Nanobody replacements against the HTLV-1 RNase H domain

The target is the RNase H type-1 domain of the human T-cell leukemia virus 1 Gag-Pro-Pol polyprotein: INTAPCLFSDGSTSRAAYILWDKQILSQRSFPLPPPHKSAQRAELLGLLHGLSSARSWRCLNIFLDSKYLYHYLRTLALGTFQGRSSQAPFQALLPRLLSRKVVYLHHVRSHTNLPDPISRLNALTDALLITPVL

The starting nanobody, numbered sequentially rather than by an antibody scheme: QVQLVESGGGLVQAGGSLRLSCAASGFDFELNAMAWYRQAPGKQRELVAAIDPFGDTEYADFVKGRFTISRGNAKNTVYLQMNSLSVEDTAVYYCATNDGRSDTPEYNYWGQGTQVTVSS

Backbone model:
């Protein structure tokens, strides 16, 4: 793993979350997505966008995504093979927030693996932020 | 700091139309859901319509296709087009958002409201 700081994003049908990490957790956020929101994939995108906006000063970064769909979408943007023709504002908001960076390293990670390495633990924490405690 | 300013309310005859606007500032408007609520005298505030960042909408059952919520991200403004108005639509209409920093599922920022009065 390179030394650039890390952004983790995840989402559920009702919440979005991100973690900003550089040698330690610098920020962690989880927030509800009010109706009419219902898509976990769209929630992870909103988590990513909020995280990118919060980390606007980061010239280089690692992005870790749980959604395979979003990972492939960003990868095709980077390769120039995806047309990027979505008219929806959040998809259009990705490109300027990525092109403003010097280097972006893109990673796909899976939740719920219970693996002990730091990246797996931070991804699991990001996923855990999607659950609101019931007491 | 988040600010929401409604405009476009007023007096209109039953069967008429009115367009409300809500100018928003102090947050990433394009990344957050927006909603219209209303409150009639002696009643609880109730959802009228909501729109998410992807353009998907939800309407209260009483709207019955008469109202349309829309957003103009270039102007940081959310709109409510109200057609076929009736006396039952008389209320103060509020614009609302969740800026993505609240731990609750509810809208947490509200405008001051704009009065809509429908005469028979």

Every structure and binding outcome here comes from prediction, not measurement.

Introduced into the binder's CDR2, p.Thr57Ile has essentially no effect on predicted binding. Threonine and isoleucine both only graze target Pro36, so the extra hydrophobic surface probably has little to bury against. The starting design remains the incumbent.

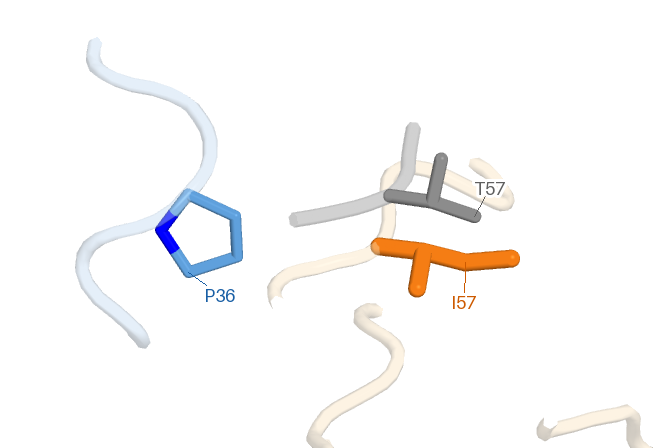
Binder p.Thr57Ile beside target Pro36, with the old side chain gray, the new one orange and the target blue. The close-ups each come from a single predicted structure, whose polar contacts are dashed; the description keeps to bonds found in a majority of the models.

With p.Glu58Ala in CDR2 and p.Arg101Asp and p.Asp103Glu in CDR3, the modelled grip is tighter than before. Ala58 largely lets go of target Pro36, while Asp101 lies near target Arg15 and Arg29, where a negative charge may be more comfortable. Glu103 skims target Pro133 and Leu135, and binder Asn32 gains a hydrogen bond to target His50. No single replacement can take the credit, and all three carry forward.

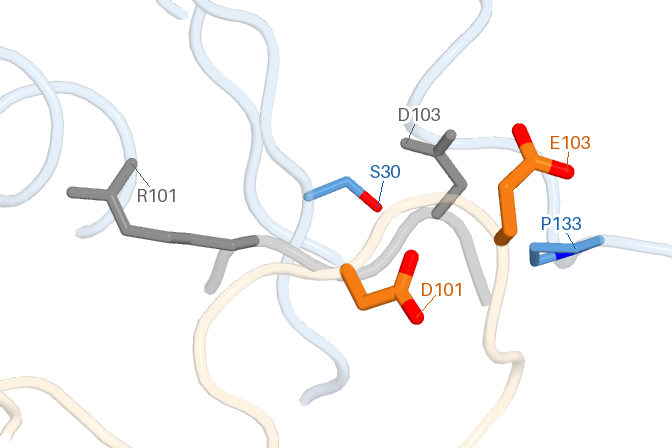
Binder p.Arg101Asp and p.Asp103Glu with target Ser30 and Pro133, the old binder overlaid on the new pose.

Set against the incumbent, a candidate with p.Glu30Asp in CDR1 and p.Asp101Glu, p.Ser102Gly and p.Pro105Asp in CDR3 is predicted to bind far more weakly. The binder's shorter Asp30 loses the salt bridge to target Arg97, and position 105 leaves target Arg15, Pro133 and Leu135 for Pro32. The pose shifts, and CDR1 loses contacts with target His50. A new salt bridge from Glu101 to target Arg29 apparently cannot compensate.

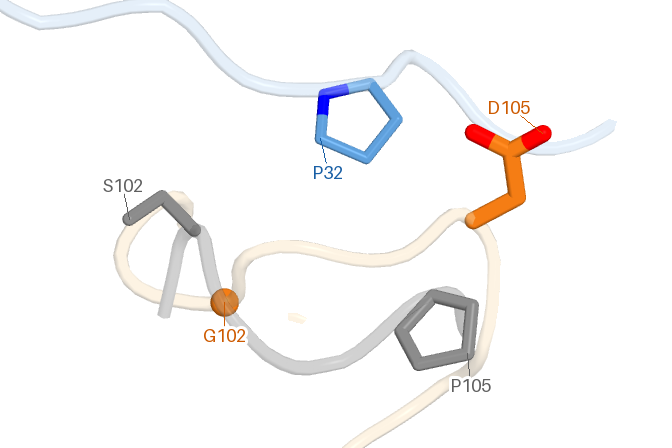
Binder p.Pro105Asp and p.Ser102Gly with target Pro32, the old binder overlaid on the new pose.

A CDR3 candidate combining p.Asn98Asp, p.Ser102Gly and p.Thr104Ser is expected to bind far less avidly than the incumbent. Asp98 adds packing against target Phe31, but backbone hydrogen bonds disappear between binder positions 104 and 105 and target Arg15, and between binder Gly100 and target Ser30. Adding a glycine and removing threonine's branch may leave the loop too mobile to hold them.

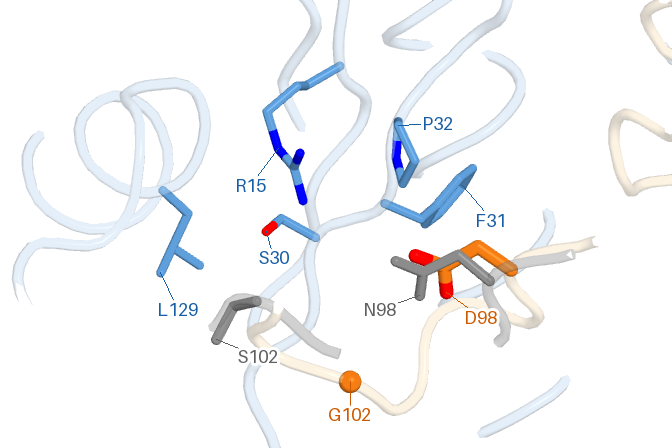
Binder p.Asn98Asp and p.Ser102Gly with target Arg15, Ser30, Phe31 and Pro32.

Introducing p.Asp52Met and p.Asp56Phe in CDR2 with p.Thr104Trp in CDR3 severely impairs predicted binding. In the incumbent, Asp52 rests on target Pro34, Asp56 pairs with target Arg42, and Thr104 has a backbone hydrogen bond to target Arg15. Three larger hydrophobic side chains may simply not fit, but the candidate cannot be placed reliably, so no new contacts explain the result.

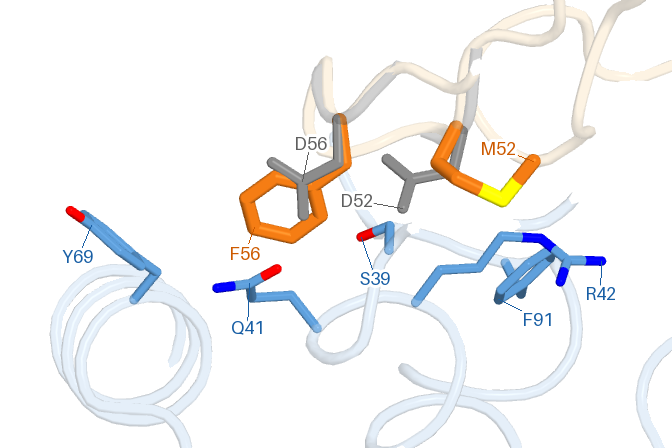
Binder p.Asp56Phe and p.Asp52Met with target Ser39, Gln41, Arg42, Tyr69 and Phe91, the old binder overlaid on the new pose.

With p.Glu30Asp, p.Ala58Ser, p.Glu103Asp and p.Pro105Asp spread over all three loops, the computed grip is looser than before. Ser58 settles against target Pro36, and Asp105 forms a salt bridge with target Arg15. However, Asp30 again trades target Arg97 for Ala89, and CDR1 loses contacts with target His50, which plausibly outweighs those gains.

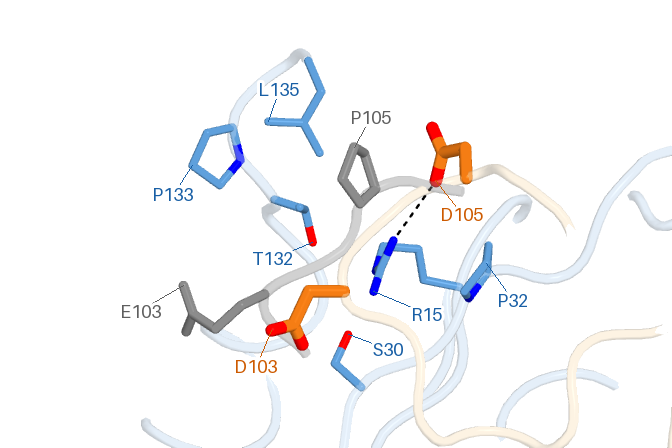
Binder p.Pro105Asp and p.Glu103Asp with target Arg15, Pro32, Pro133 and Leu135.

Now p.Glu103Asp alone versus the incumbent: the candidate is predicted to bind more weakly. Glu103 only brushes target Pro133 and Leu135, and Asp103 has no stable partner, so the direct contacts explain little. The cost may be indirect, since binder Leu31 loses its packing and backbone hydrogen bond with target His50.

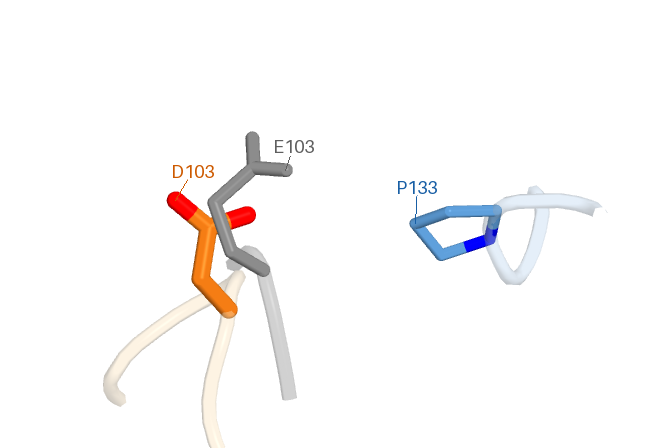
Binder p.Glu103Asp with target Pro133.

A candidate with p.Asn32Tyr in CDR1 and p.Gly100His, p.Asp101Arg and p.Glu103Asp in CDR3 is expected to bind slightly more avidly than the incumbent. Tyr32 replaces a hydrogen bond to target His50 with packing, and His100 lays a ring against target Phe31 and His50, where glycine offered no side chain. The pose shifts: Arg101 has no lasting contact, Asp103 now pairs with target Arg15, and binder Asp28 reaches target Arg97. The new geometry may explain why Asp103 is tolerated here. All four carry forward, with 101 and 103 back at their starting identities.

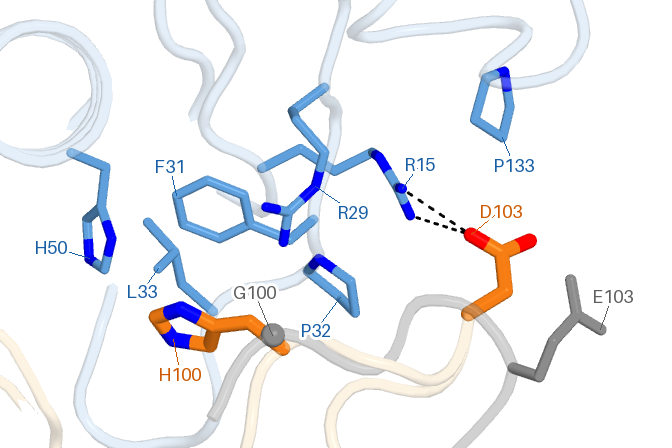
Binder p.Gly100His and p.Glu103Asp with target Arg15, Arg29, Phe31 and His50, the old binder overlaid on the new pose.

Introduced together, p.Asp28Thr, p.Glu30Asp, p.His100Gly and p.Pro105Asp impair modelled binding. Both CDR1 salt bridges to target Arg97 go, presumably because threonine lacks the charge and aspartate the reach. Gly100 gives up the ring packing against target Phe31 and His50, and binder Asp103 parts from target Arg15. Any of these losses could contribute.

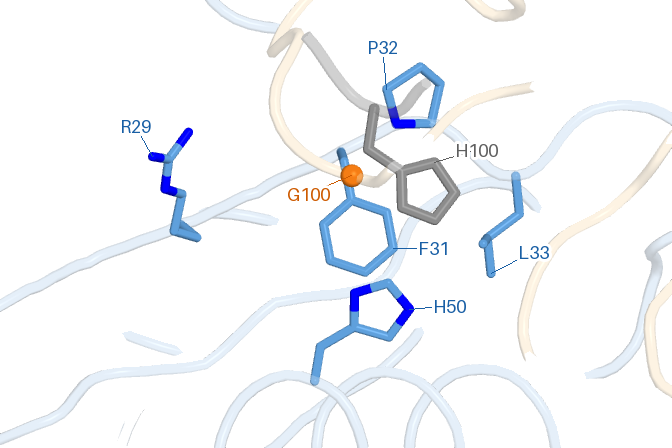
Binder p.His100Gly with target Arg29, Phe31 and His50.

The p.Asn98Ser candidate's predicted grip is about as tight as before. Either small polar side chain at this CDR3 position sits against target Pro34, while binder His100 exchanges a backbone hydrogen bond with target Arg29 for a hydrogen bond with target His50. That looks like an even trade, and the incumbent keeps Asn98.

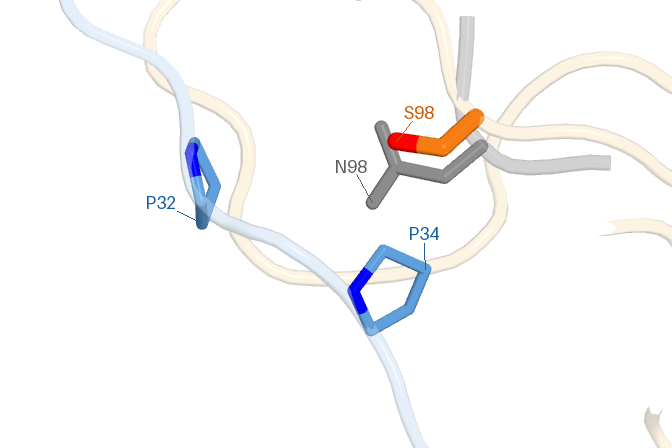
Binder p.Asn98Ser with target Pro32 and Pro34.

Compared with the incumbent, a candidate with p.Pro53Val and p.Asp56Glu in CDR2 and p.His100Gly and p.Pro105Asp in CDR3 is computed to bind far more weakly. Val53 keeps target Leu46 and adds Leu49, Glu56 still pairs with target Arg42, and Asp105 finds target Lys38. Yet the His100 packing is gone, and binder Asp28 loses target Ser53 and Arg97. Those losses, perhaps with the flexibility that comes from removing two prolines, seem to dominate.

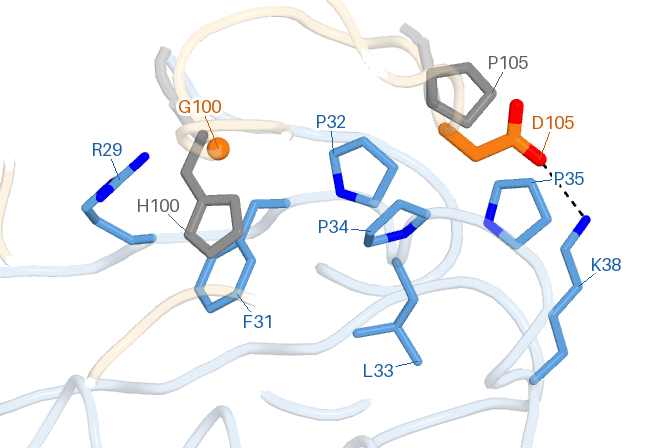
Binder p.Pro105Asp and p.His100Gly with target Arg29, Phe31, Pro35 and Lys38.

On its own, p.Pro105Asp is expected to make binding slightly more avid than the incumbent's. Proline and aspartate both skim the target from Pro32 to Pro35, so the contacts do not explain the gain. It does suggest that the accompanying replacements drove the two setbacks involving Asp105 on this same background. Asp105 carries forward.

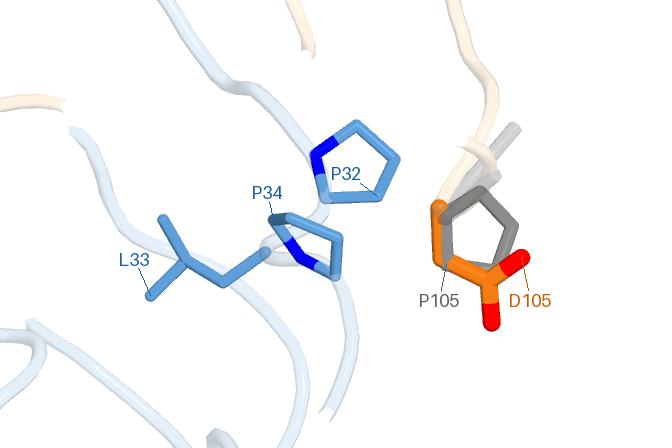
Binder p.Pro105Asp with target Pro32, Leu33 and Pro34.

Introduced into CDR2, p.Asp56Met leaves predicted binding about unchanged. The salt bridge to target Arg42 gives way to nonpolar contact with target Pro36. Binder Phe54 loses some packing while Glu30 and Leu31 gain some, so the bridge appears replaceable here. The incumbent retains Asp56.

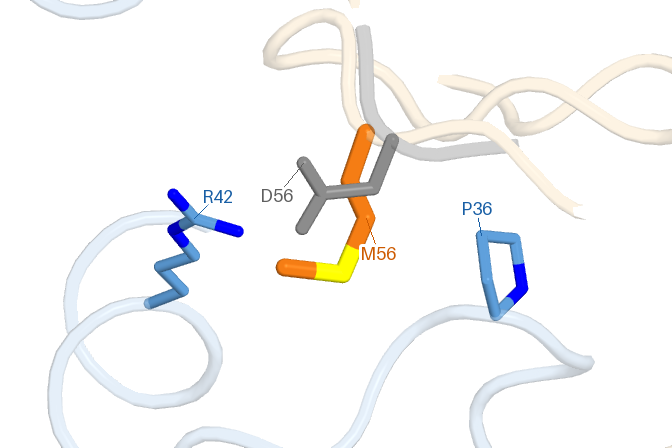
Binder p.Asp56Met with target Pro36 and Arg42.

With p.Tyr32Asn in CDR1 and p.Thr104Ser and p.Asp105Ala in CDR3, the modelled grip is much looser than before. Asn32 scarcely reaches target His50, where the tyrosine ring was seated. Ser104 stays peripheral and Ala105 meets target Pro32, but binder Asp28 loses its salt bridge to target Arg97, and Tyr107 its hydrogen bond to the target Pro35 backbone. The missing ring is a reasonable suspect, though it is not tested alone.

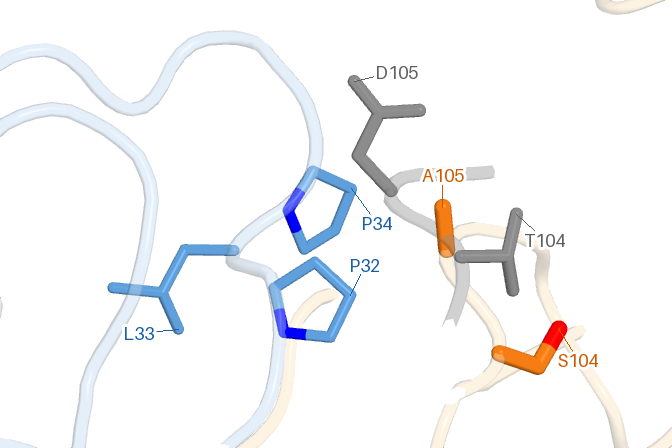
Binder p.Asp105Ala and p.Thr104Ser with target Pro32, Leu33 and Pro34.

Take p.Leu31Asn, p.Ala33Val, p.Pro53Trp and p.Asp105Phe, spanning all three loops, versus the incumbent: this candidate is predicted to bind far more weakly. Binder Leu31 ordinarily lies against target Leu49 and His50, and Pro53 against target Leu46, while Ala33 and Asp105 make only glancing contact. A polar amide and a bulky indole could each disturb that hydrophobic fit, but no trustworthy pose emerges to show it.

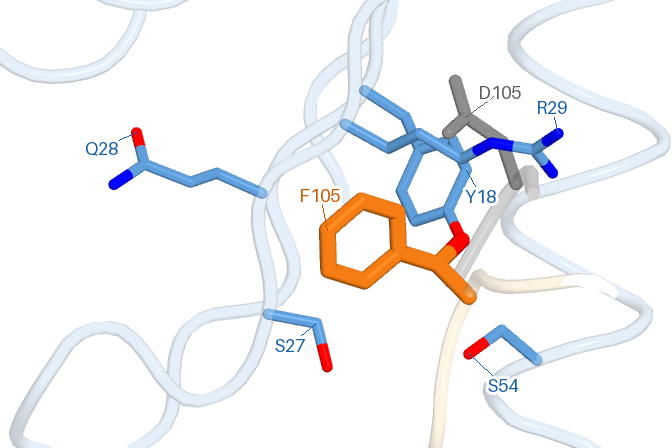
Binder p.Asp105Phe with target Tyr18, Ser27, Gln28, Arg29 and Ser54, the old binder overlaid on the new pose.

The best design overall carries p.Asn32Tyr, p.Glu58Ala, p.Gly100His and p.Pro105Asp. Its interface is modelled with confidence, and it is predicted to bind far better than the start.

Its sequence: QVQLVESGGGLVQAGGSLRLSCAASGFDFELYAMAWYRQAPGKQRELVAAIDPFGDTAYADFVKGRFTISRGNAKNTVYLQMNSLSVEDTAVYYCATNDHRSDTDEYNYWGQGTQVTVSS

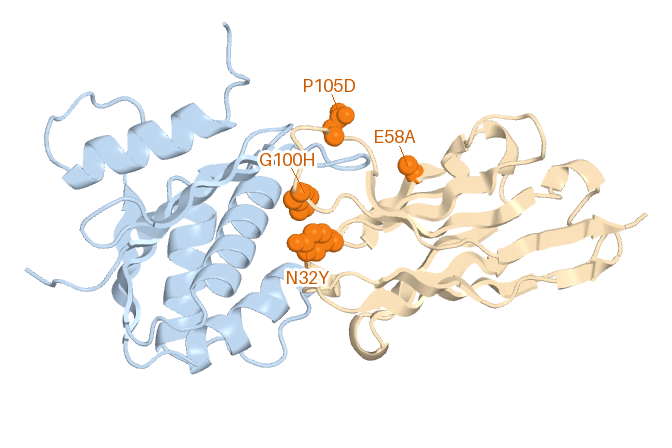
The final complex, target pale blue and binder pale orange, with side chains that differ from the start as orange spheres.

The predictions favor a binder that covers the target's helical face with hydrophobic and aromatic side chains. Binder Phe54, never replaced here, sits among target Arg42, Leu45, Leu46, Gln88, Pro90 and Phe91, with compact Pro53 and aliphatic Leu31 extending the binder's patch. Rings at binder 32 and 100 appear to suit target His50 and Phe31, although neither is tested alone. Binder Asp52, Asn98 and Tyr107 line the target's proline-rich loop.

Around that core, the models favor acids facing the target's arginines: Asp28 toward Arg56 and Arg97, the longer Glu30 toward Arg97, and, in the final pose, Asp103 toward Arg15. Asp105 adds a slight predicted benefit, while Met56, Ile57 and Ser98 are tolerated in the binder without gain.

The predictions argue against shortening binder Glu30, stripping the rings from 32 and 100, making 31 polar, introducing Gly102 or Ser104, or crowding 52, 53 and 104 with bulk, though all these warnings come from combined replacements. A new peripheral salt bridge seems a poor exchange for CDR1's hold on target His50 and Arg97.